# Designing an antibody Fv against an S4 domain protein

The target is an RNA-binding S4 domain-containing protein from Verrucomicrobiota, or possibly one domain of it. The antibody Fv sits on a surface made mostly of strands and loops, where charged side chains lie among small hydrophobic patches.

Target sequence: MSDSTRADKWLWATRFFKTRGIAADICMTGKLTRNGHPLKPASPVQPGDLLEIPFVEGPGLRRVAVKAVIEKRVGAPEAQACYEDLTEPTVYEELKQWQIARQEAAGGRPTKKDRRQIDRIHGFWD

Starting Fv: VH: QITLKESGPTLVKPTQTLTLTCTFSGFSLSKPGGNVSWIRQPPGKALEWLALIFWNDDTVNNPSLKSRLTVTKDTSKNQVVLTMTNMDPVDTATYYCARSESVFLLGYWGQGTLVTVSS VL: DIQMTQSPSSLSTSVGDRVTITCRASQGIRKHLAWYQQKPGKAPKLLIYESSKLHSGVASRFSGSGSGTDFTFTISSLQPEDVATYFCQQLMVRGSTFGQGTKLEIK

A model of the two together, with the target as the first chain:
């Protein structure tokens, strides 16, 4: 197990984002930080780092502590063992409310597809 | 009820290696959320975080002390051990172990042990 | 490293008075700040985390506020048992750093 790896690879490997390309794109927004500083896709991630990770869509930041470096994408239980989720529960509650409000403004109920999209954003909960 | 207690030598000579043991109860280091930190406080000075061991054996050392620090655990004895090499008089401090409420948030502290480094 | 600067370094005031202590971070830490109380010869005790949230069992006369770089810790009505040194701690970056402390005494 290496001491560090690229941020885009780690974020993809631990299932925060579906693809490495999405992880890299989110890094480039400047909203994804390591230890308080915006990180680049190639920025190193190592155990003890504190990350703030935006959602693909919606408000709020997840806050996690890195516990282990992995470079290959794994299943959800193994991915969740690589970090400690420090996110305030209200962040997830507010995201749900945002999704509901967006669907109501569009004049319809959330579809099954919309619900699956919300679940993928929360992927590490499963 | 969570408790922690530090034990080890109170006097160490320069260049020697310090070994401190934290014995705790009321939580387990074999289950998620069982994290322990080491912190020191030189007389009259600010607290300095030294190292952290996670429940899954991953460790983090303060970068300024990186190669001098080793943290290990013995979950069967409810113990965490800090080893700090090449001690110097500037390392004179009270050393604490603490259980983290989250990674660096220290909700439960031991009483501390003063370690003096002098010839 | 994020430097944490507390002021004042010491403070003497009367029982029943409102006490205000400030902590400034050298760069933004959002709300990732904790306050600790340390009585002479004792380990620190966690009072407040995430800038304003009281830790379990902490008296309601203690409060905190702030975000970014400037943070305030308040005791609404000083009690004799509140004589201690108070420290802030940033939890934004790896290797977390502490303020140098504010010693609080009663006149």
């Amino acid at each position: 197990m290496s001491d560090s790896t690229r941020a885009d690879k780690w974020l993809w490997a631990t299932r925060f984002f579906k693809t490495r390309g999405i992880a890299a794109d989110i890094c480039m927004t400047g909203k994804l930080t390591r230890n308080g500083h915006p990180l680049k896709p190639a920025s190193p991630v190592q155990p003890g780092d504190l990350l703030e990770i935006p959602f693909v869509e919606g408000p709020g930041l997840r806050r996690v502590a890195v516990k282990a470096v992995i470079e290959k994408r794994v299943g959800a239980p193994e991915a969740q063992a690589c970090y400690e989720d420090l996110t305030e529960p209200t962040v997830y509650e507010e995201l749900k409310q945002w999704q509901i409000a967006r669907q109501e403004a569009a004049g319809g109920r959330p579809t099954k597809k919309d619900r699956r999209q919300i679940d993928r954003i929360h992927g590490f909960w499963d | 009820q969570i408790t922690l207690k530090e034990s080890g030598p109170t006097l160490v000579k320069p260049t020697q290696t310090l070994t401190l043991t934290c014995t705790f109860s009321g939580f387990s280091l074999s289950k998620p959320g069982g994290n322990v930190s080491w912190i020191r406080q030189p007389p009259g000075k600010a607290l300095e975080w030294l190292a952290l061991i996670f429940w899954n054996d991953d460790t983090v050392n303060n970068p300024s002390l990186k190669s001098r620090l080793t943290v290990t655990k013995d979950t069967s004895k409810n113990q965490v051990v800090l080893t700090m090499t090449n001690m110097d008089p500037v390392d004179t401090a009270t050393y604490y172990c603490a259980r983290s409420e989250s990674v660096f948030l220290l909700g439960y502290w031991g009483q501390g042990t003063l370690v003096t480094v002098s010839s | 490293d994020i430097q944490m600067t507390q002021s004042p370094s010491s403070l003497s005031t009367s029982v029943g008075d409102r006490v205000t202590i400030t902590c400034r971070a050298s760069q933004g830490i959002r709300k990732h700040l904790a306050w600790y109380q340390q009585k002479p010869g004792k380990a620190p005790k966690l009072l407040i985390y995430e800038s304003s949230k009281l830790h379990s069992g902490v008296a309601s006369r203690f409060s905190g506020s702030g975000s970014g770089t400037d943070f305030t810790f308040t005791i609404s009505s000083l009690q004799p048992e509140d004589v201690a040194t108070y420290f802030c701690q940033q939890l934004m970056v790896r290797g977390s750093t502490f303020g140098q402390g504010t010693k609080l005494e009663i006149k």

The structures here are computational predictions, and each outcome is calculated from the modelled interface rather than measured. Numbering runs sequentially along each chain and follows no antibody scheme.

## Light-chain valine 93 to serine

In CDR-L3 of the starting design, Val93 rests against target Asn35. The serine form is predicted to grip the target more tightly. Ser93 keeps that contact, and heavy-chain Val103 gains one with target Glu84. A hydroxyl probably suits the neighbouring amide better than a methyl does. This mutant becomes the running best.

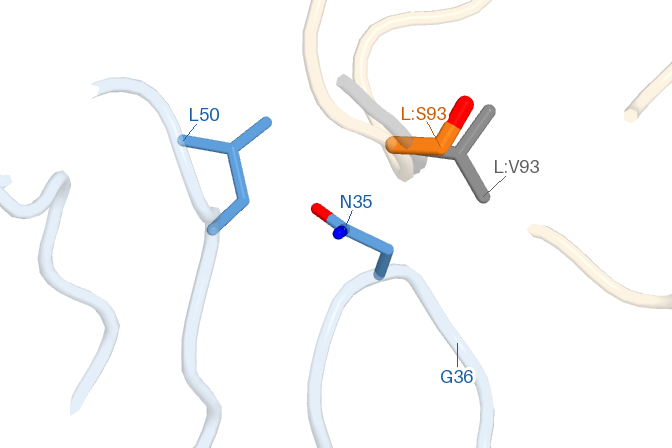
Light-chain valine 93 to serine, with the old side chain gray, the new one orange, and target Asn35, Gly36 and Leu50 blue. Throughout, dashed lines are the polar contacts of just the one model drawn; only those that persist from model to model count as bonds in the text.

## Heavy-chain aspartate 58 to asparagine

Asp58, in CDR-H2, lies against target Met1, Lys67 and Ala68. The predicted effect of asparagine on binding is a large increase. Asn58 touches target Pro47, and both it and heavy-chain Asn56 hydrogen-bond to the backbone of target Lys67, although heavy-chain Val103 loses target Leu86. The likely advantage is that an amide can donate a hydrogen bond, which a carboxylate cannot. We carry this change forward.

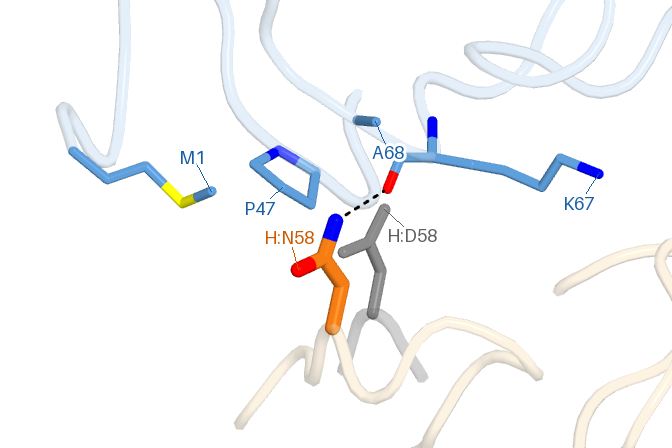
Heavy-chain aspartate 58 to asparagine, with target Met1, Pro47, Lys67 and Ala68.

## Heavy-chain valine 103 to alanine

Val103, in CDR-H3, contacts target Ala65 and Glu84. If we introduce alanine, we expect steady binding. The packing goes, but a hydrogen bond from the Ala103 backbone to target Glu84 may compensate. The running best keeps valine.

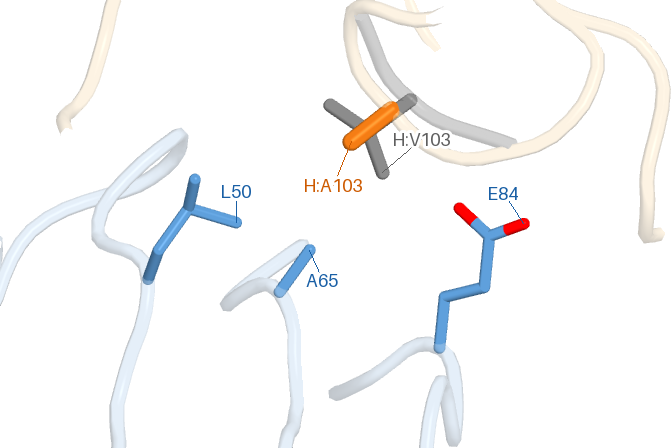
Heavy-chain valine 103 to alanine, with target Leu50, Ala65 and Glu84.

## Heavy-chain asparagine 35 to aspartate

Heavy-chain Asn35, in CDR-H1, only grazes target Glu84. If aspartate is introduced, binding is predicted to improve. Asp35 forms a salt bridge with target Lys67, which apparently outweighs the cost of sitting near the negative Glu84. This change joins the running best.

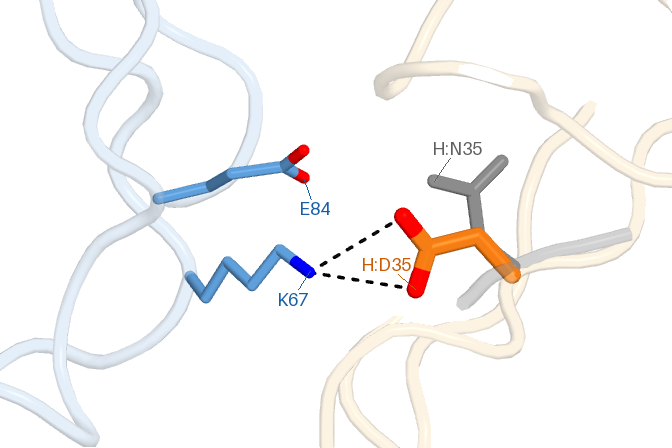
Heavy-chain asparagine 35 to aspartate, with target Lys67 and Glu84.

## Heavy-chain phenylalanine 54 to glutamine

Phe54, in CDR-H2, leans on target Lys67. The glutamine form is predicted to hold the target far less tightly. This mutant cannot be placed reliably on the target, so its contacts are unknown. Plausibly the lysine's long aliphatic stem needs the broad nonpolar ring, which we retain.

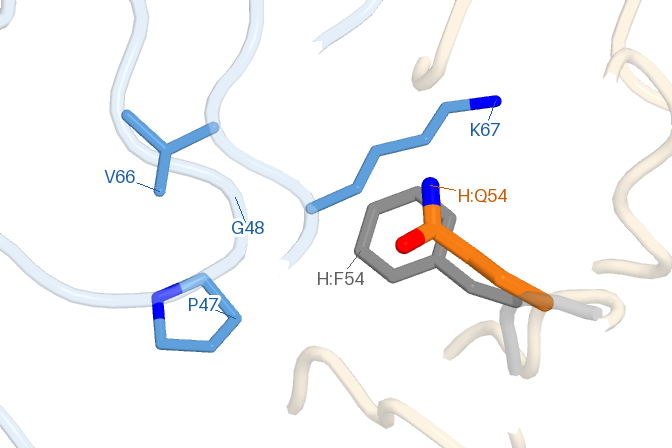
Heavy-chain phenylalanine 54 to glutamine, overlaid on the earlier design's pose, with target Pro47, Gly48, Val66 and Lys67.

## Light-chain serine 93 to arginine

Ser93 sits against target Asn35. For arginine, the computed effect on binding is a large decrease. Arg93 touches target Asn35 and His37, hydrogen-bonding to the latter and to the backbone of the former, so the contacts do not explain the loss. Its bulk or charge may be costly here. Serine stays.

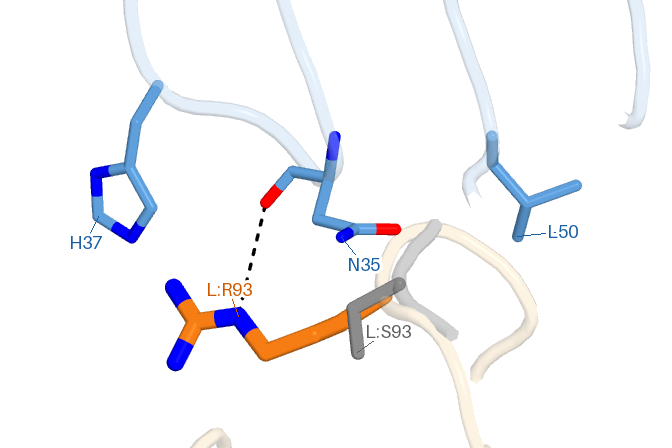
Light-chain serine 93 to arginine, with target Asn35, His37 and Leu50.

## Light-chain arginine 94 to asparagine

Arg94, in CDR-L3, lies along target Gln46, Gly48 and Asp49, forming a salt bridge with Asp49 and a hydrogen bond to the target Pro47 backbone. Its own backbone bonds to target Asn35. With asparagine, we expect looser binding. Asn94 keeps that last bond, touches target Asn35 and hydrogen-bonds to target Asp49, but gives up the rest. Its amide may be a poor fit for this loop, and we keep arginine.

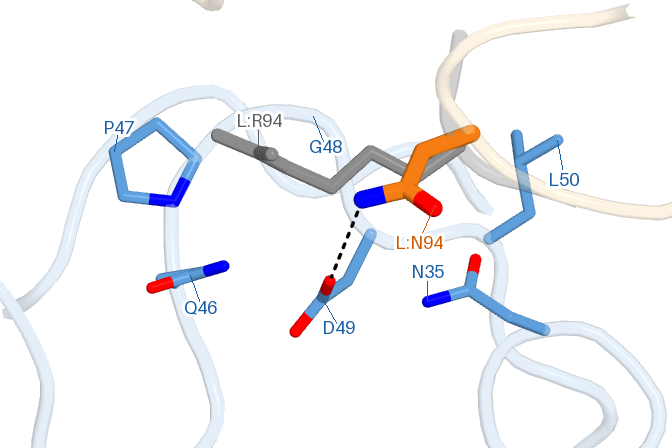
Light-chain arginine 94 to asparagine, with target Asn35 and Gln46 through Leu50.

## Light-chain arginine 94 to serine

We start again from Arg94, stretched along the target from Gln46 to Asp49. If serine is introduced, predicted binding stays about the same. Ser94 retains the backbone bond to target Asn35 and hydrogen-bonds to the target Gly48 backbone. The salt bridge thus seems dispensable; what arginine and serine share, and asparagine lacks, is a bond to the main chain of this stretch. The running best is unchanged.

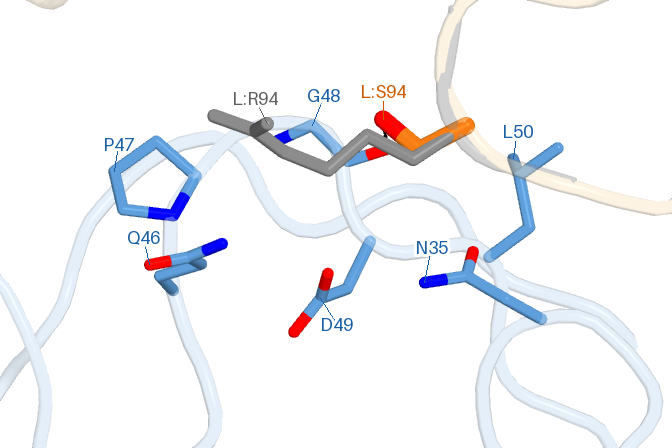
Light-chain arginine 94 to serine, with target Asn35 and Gln46 through Leu50.

## Light-chain glutamine 27 to tyrosine

Gln27, in CDR-L1, brushes target Asn35, Gly36 and His37. The tyrosine form is predicted to grip about as tightly. Tyr27 settles against target Gly36 and His37 and hydrogen-bonds to the Gly36 backbone, but these contacts may be too peripheral to matter. We leave glutamine in place.

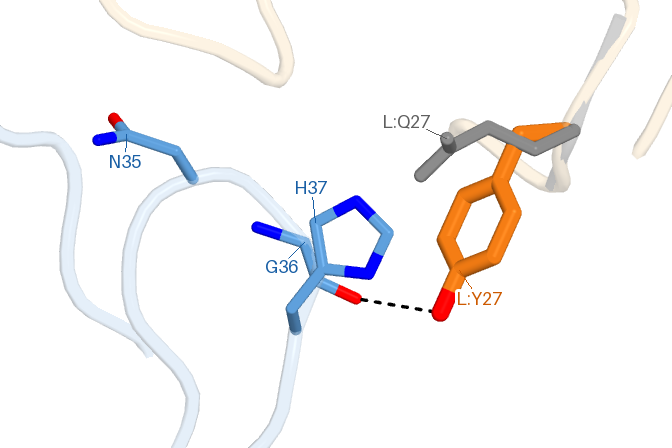
Light-chain glutamine 27 to tyrosine, with target Asn35, Gly36 and His37.

## Heavy-chain aspartate 35 to glycine

Asp35 pairs with target Lys67, close to target Glu84. The modelled result for glycine is a steep drop in binding. Gly35 makes no lasting contact, and relief from the nearby negative charge apparently cannot repay the lost salt bridge. Aspartate stays.

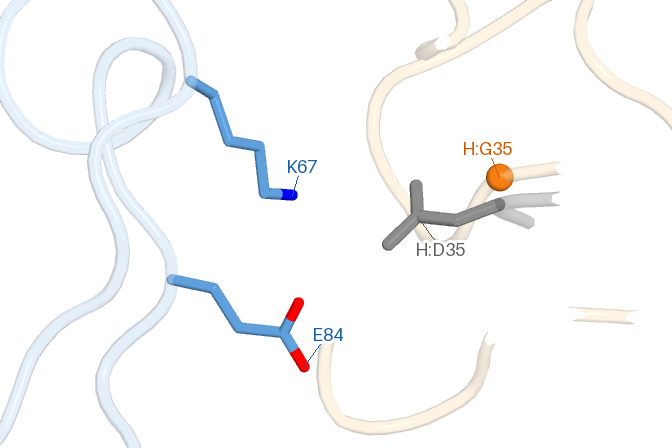
Heavy-chain aspartate 35 to glycine, with target Lys67 and Glu84.

## Light-chain serine 93 to threonine

Ser93 has target Asn35 as its partner. If we put threonine here, we expect binding to hold steady. Thr93 makes the same contact. Since threonine is shaped much like valine, serine's earlier gain probably reflects its hydroxyl more than its size. The running best keeps serine.

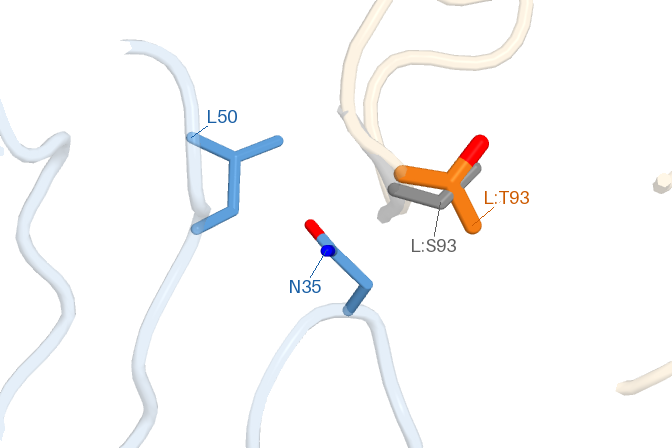
Light-chain serine 93 to threonine, with target Asn35 and Leu50.

## Light-chain lysine 31 to asparagine

Lys31, in CDR-L1, touches target Glu88. If asparagine replaces it, computed binding hardly moves. Asn31 has no persistent contact, suggesting that the lysine adds little, perhaps because light-chain Lys53 already pairs with that glutamate. The change is not kept.

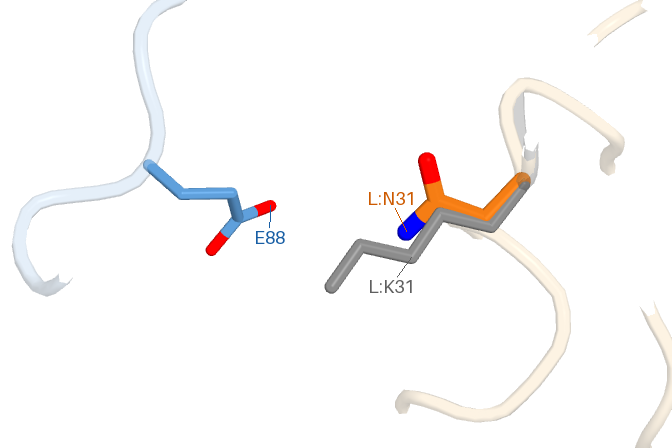
Light-chain lysine 31 to asparagine, with target Glu88.

## Light-chain glutamine 27 to serine

Gln27 skims the target loop from Asn35 to His37. The serine form is predicted to hold on about as well. Ser27 makes no stable contact, again suggesting that little depends on this position. Glutamine remains.

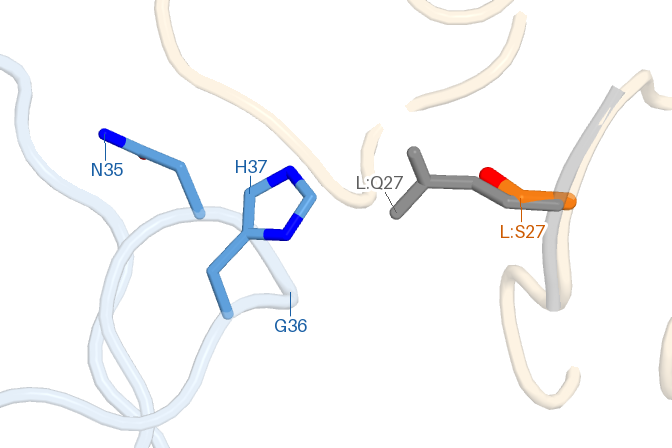
Light-chain glutamine 27 to serine, with target Asn35, Gly36 and His37.

## Light-chain histidine 32 to leucine

His32, in CDR-L1, lies against target Arg63 and hydrogen-bonds to it. The predicted effect of leucine is a large decrease in binding. Leu32 still touches the arginine but cannot make the bond. The backbone bonds from light-chain Leu91 to target Arg63 and from light-chain Arg94 to target Asn35 also vanish, as does the contact of heavy-chain Phe104 with target Leu50. Light-chain Met92 does pick up target Asn35. Histidine probably helps seat the surrounding loops, and we keep it.

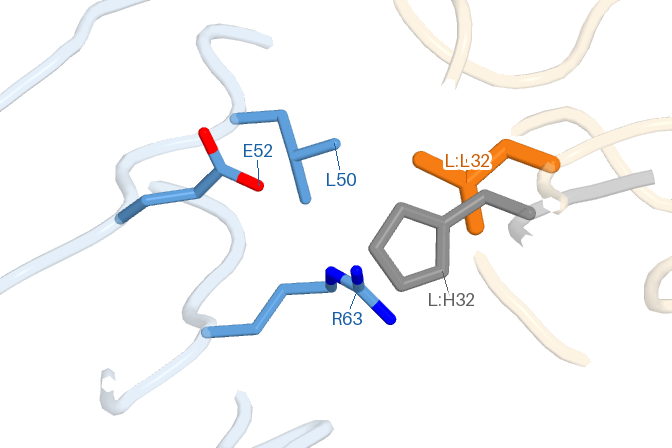
Light-chain histidine 32 to leucine, with target Leu50, Glu52 and Arg63.

## Heavy-chain serine 102 to glycine

Ser102, in CDR-H3, only just reaches target Glu84 and Leu86. With glycine, we expect much the same binding. Gly102 is similarly marginal, so the hydroxyl seems to contribute little. The running best is unchanged.

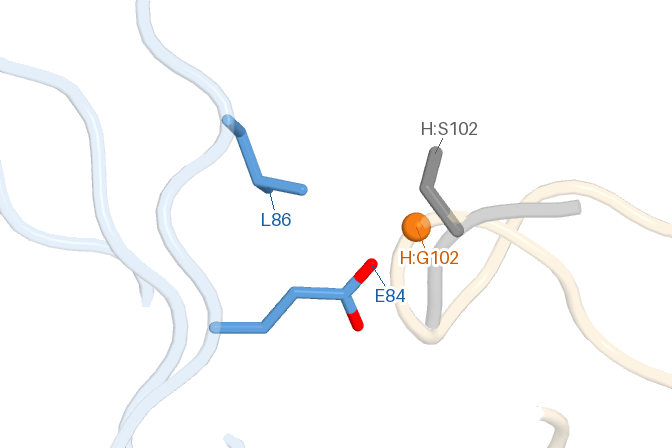
Heavy-chain serine 102 to glycine, with target Glu84 and Leu86.

## Light-chain arginine 30 to isoleucine

Arg30, in CDR-L1, forms a salt bridge with target Glu52. If isoleucine is introduced, binding is predicted to weaken greatly. Ile30 scarcely reaches the glutamate, and a new hydrogen bond to it from light-chain His32 apparently cannot replace the charge pair. Arginine stays.

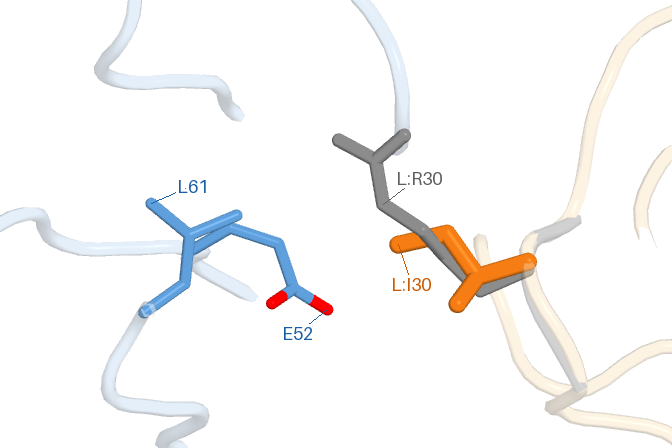
Light-chain arginine 30 to isoleucine, with target Glu52 and Leu61.

## Heavy-chain valine 60 to leucine

Val60, in CDR-H2, fits against target Pro47 and Gly48. The leucine form is predicted to grip far less tightly. Leu60 keeps the glycine contact but loses the proline, perhaps because a longer, differently branched side chain fits poorly so near the target backbone. We retain valine.

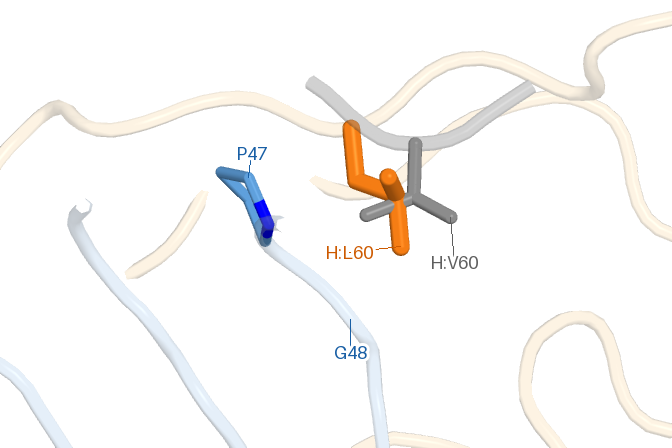
Heavy-chain valine 60 to leucine, with target Pro47 and Gly48.

## The overall best and what the target wants

The best design combines light-chain valine 93 to serine, heavy-chain aspartate 58 to asparagine and heavy-chain asparagine 35 to aspartate. It is predicted to bind far better than the start, with a confidently modelled interface.

Final Fv: VH: QITLKESGPTLVKPTQTLTLTCTFSGFSLSKPGGDVSWIRQPPGKALEWLALIFWNDNTVNNPSLKSRLTVTKDTSKNQVVLTMTNMDPVDTATYYCARSESVFLLGYWGQGTLVTVSS VL: DIQMTQSPSSLSTSVGDRVTITCRASQGIRKHLAWYQQKPGKAPKLLIYESSKLHSGVASRFSGSGSGTDFTFTISSLQPEDVATYFCQQLMSRGSTFGQGTKLEIK

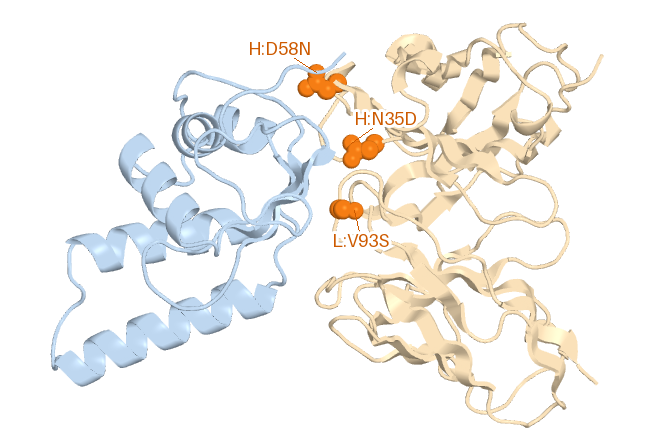
The final complex, with the target pale blue, the Fv pale orange and the side chains that differ from the start as orange spheres.

The predictions favor a heavy chain that surrounds target Lys67, with an aspartate at heavy-chain 35 for its charge, an aromatic ring at heavy-chain 54 to lie against it, and an amide at heavy-chain 58 for its backbone. Heavy-chain 60 does better with compact valine against target Pro47 and Gly48.

On the light chain, they favor Arg30 opposite target Glu52, His32 bonded to target Arg63, and a small hydroxyl side chain at position 93 beside target Asn35. Light-chain 94 accepts arginine or serine, both of which reach the target backbone. Light-chain 27 and 31 and heavy-chain 102 and 103 tolerate the changes tried.

The models argue against stripping the charge pairs at target Lys67 and Glu52, or exchanging heavy-chain Phe54 for glutamine or light-chain His32 for leucine. They also disfavor leucine at heavy-chain 60, arginine at light-chain 93 and asparagine at light-chain 94. On this surface, extra contacts alone do not ensure tighter predicted binding.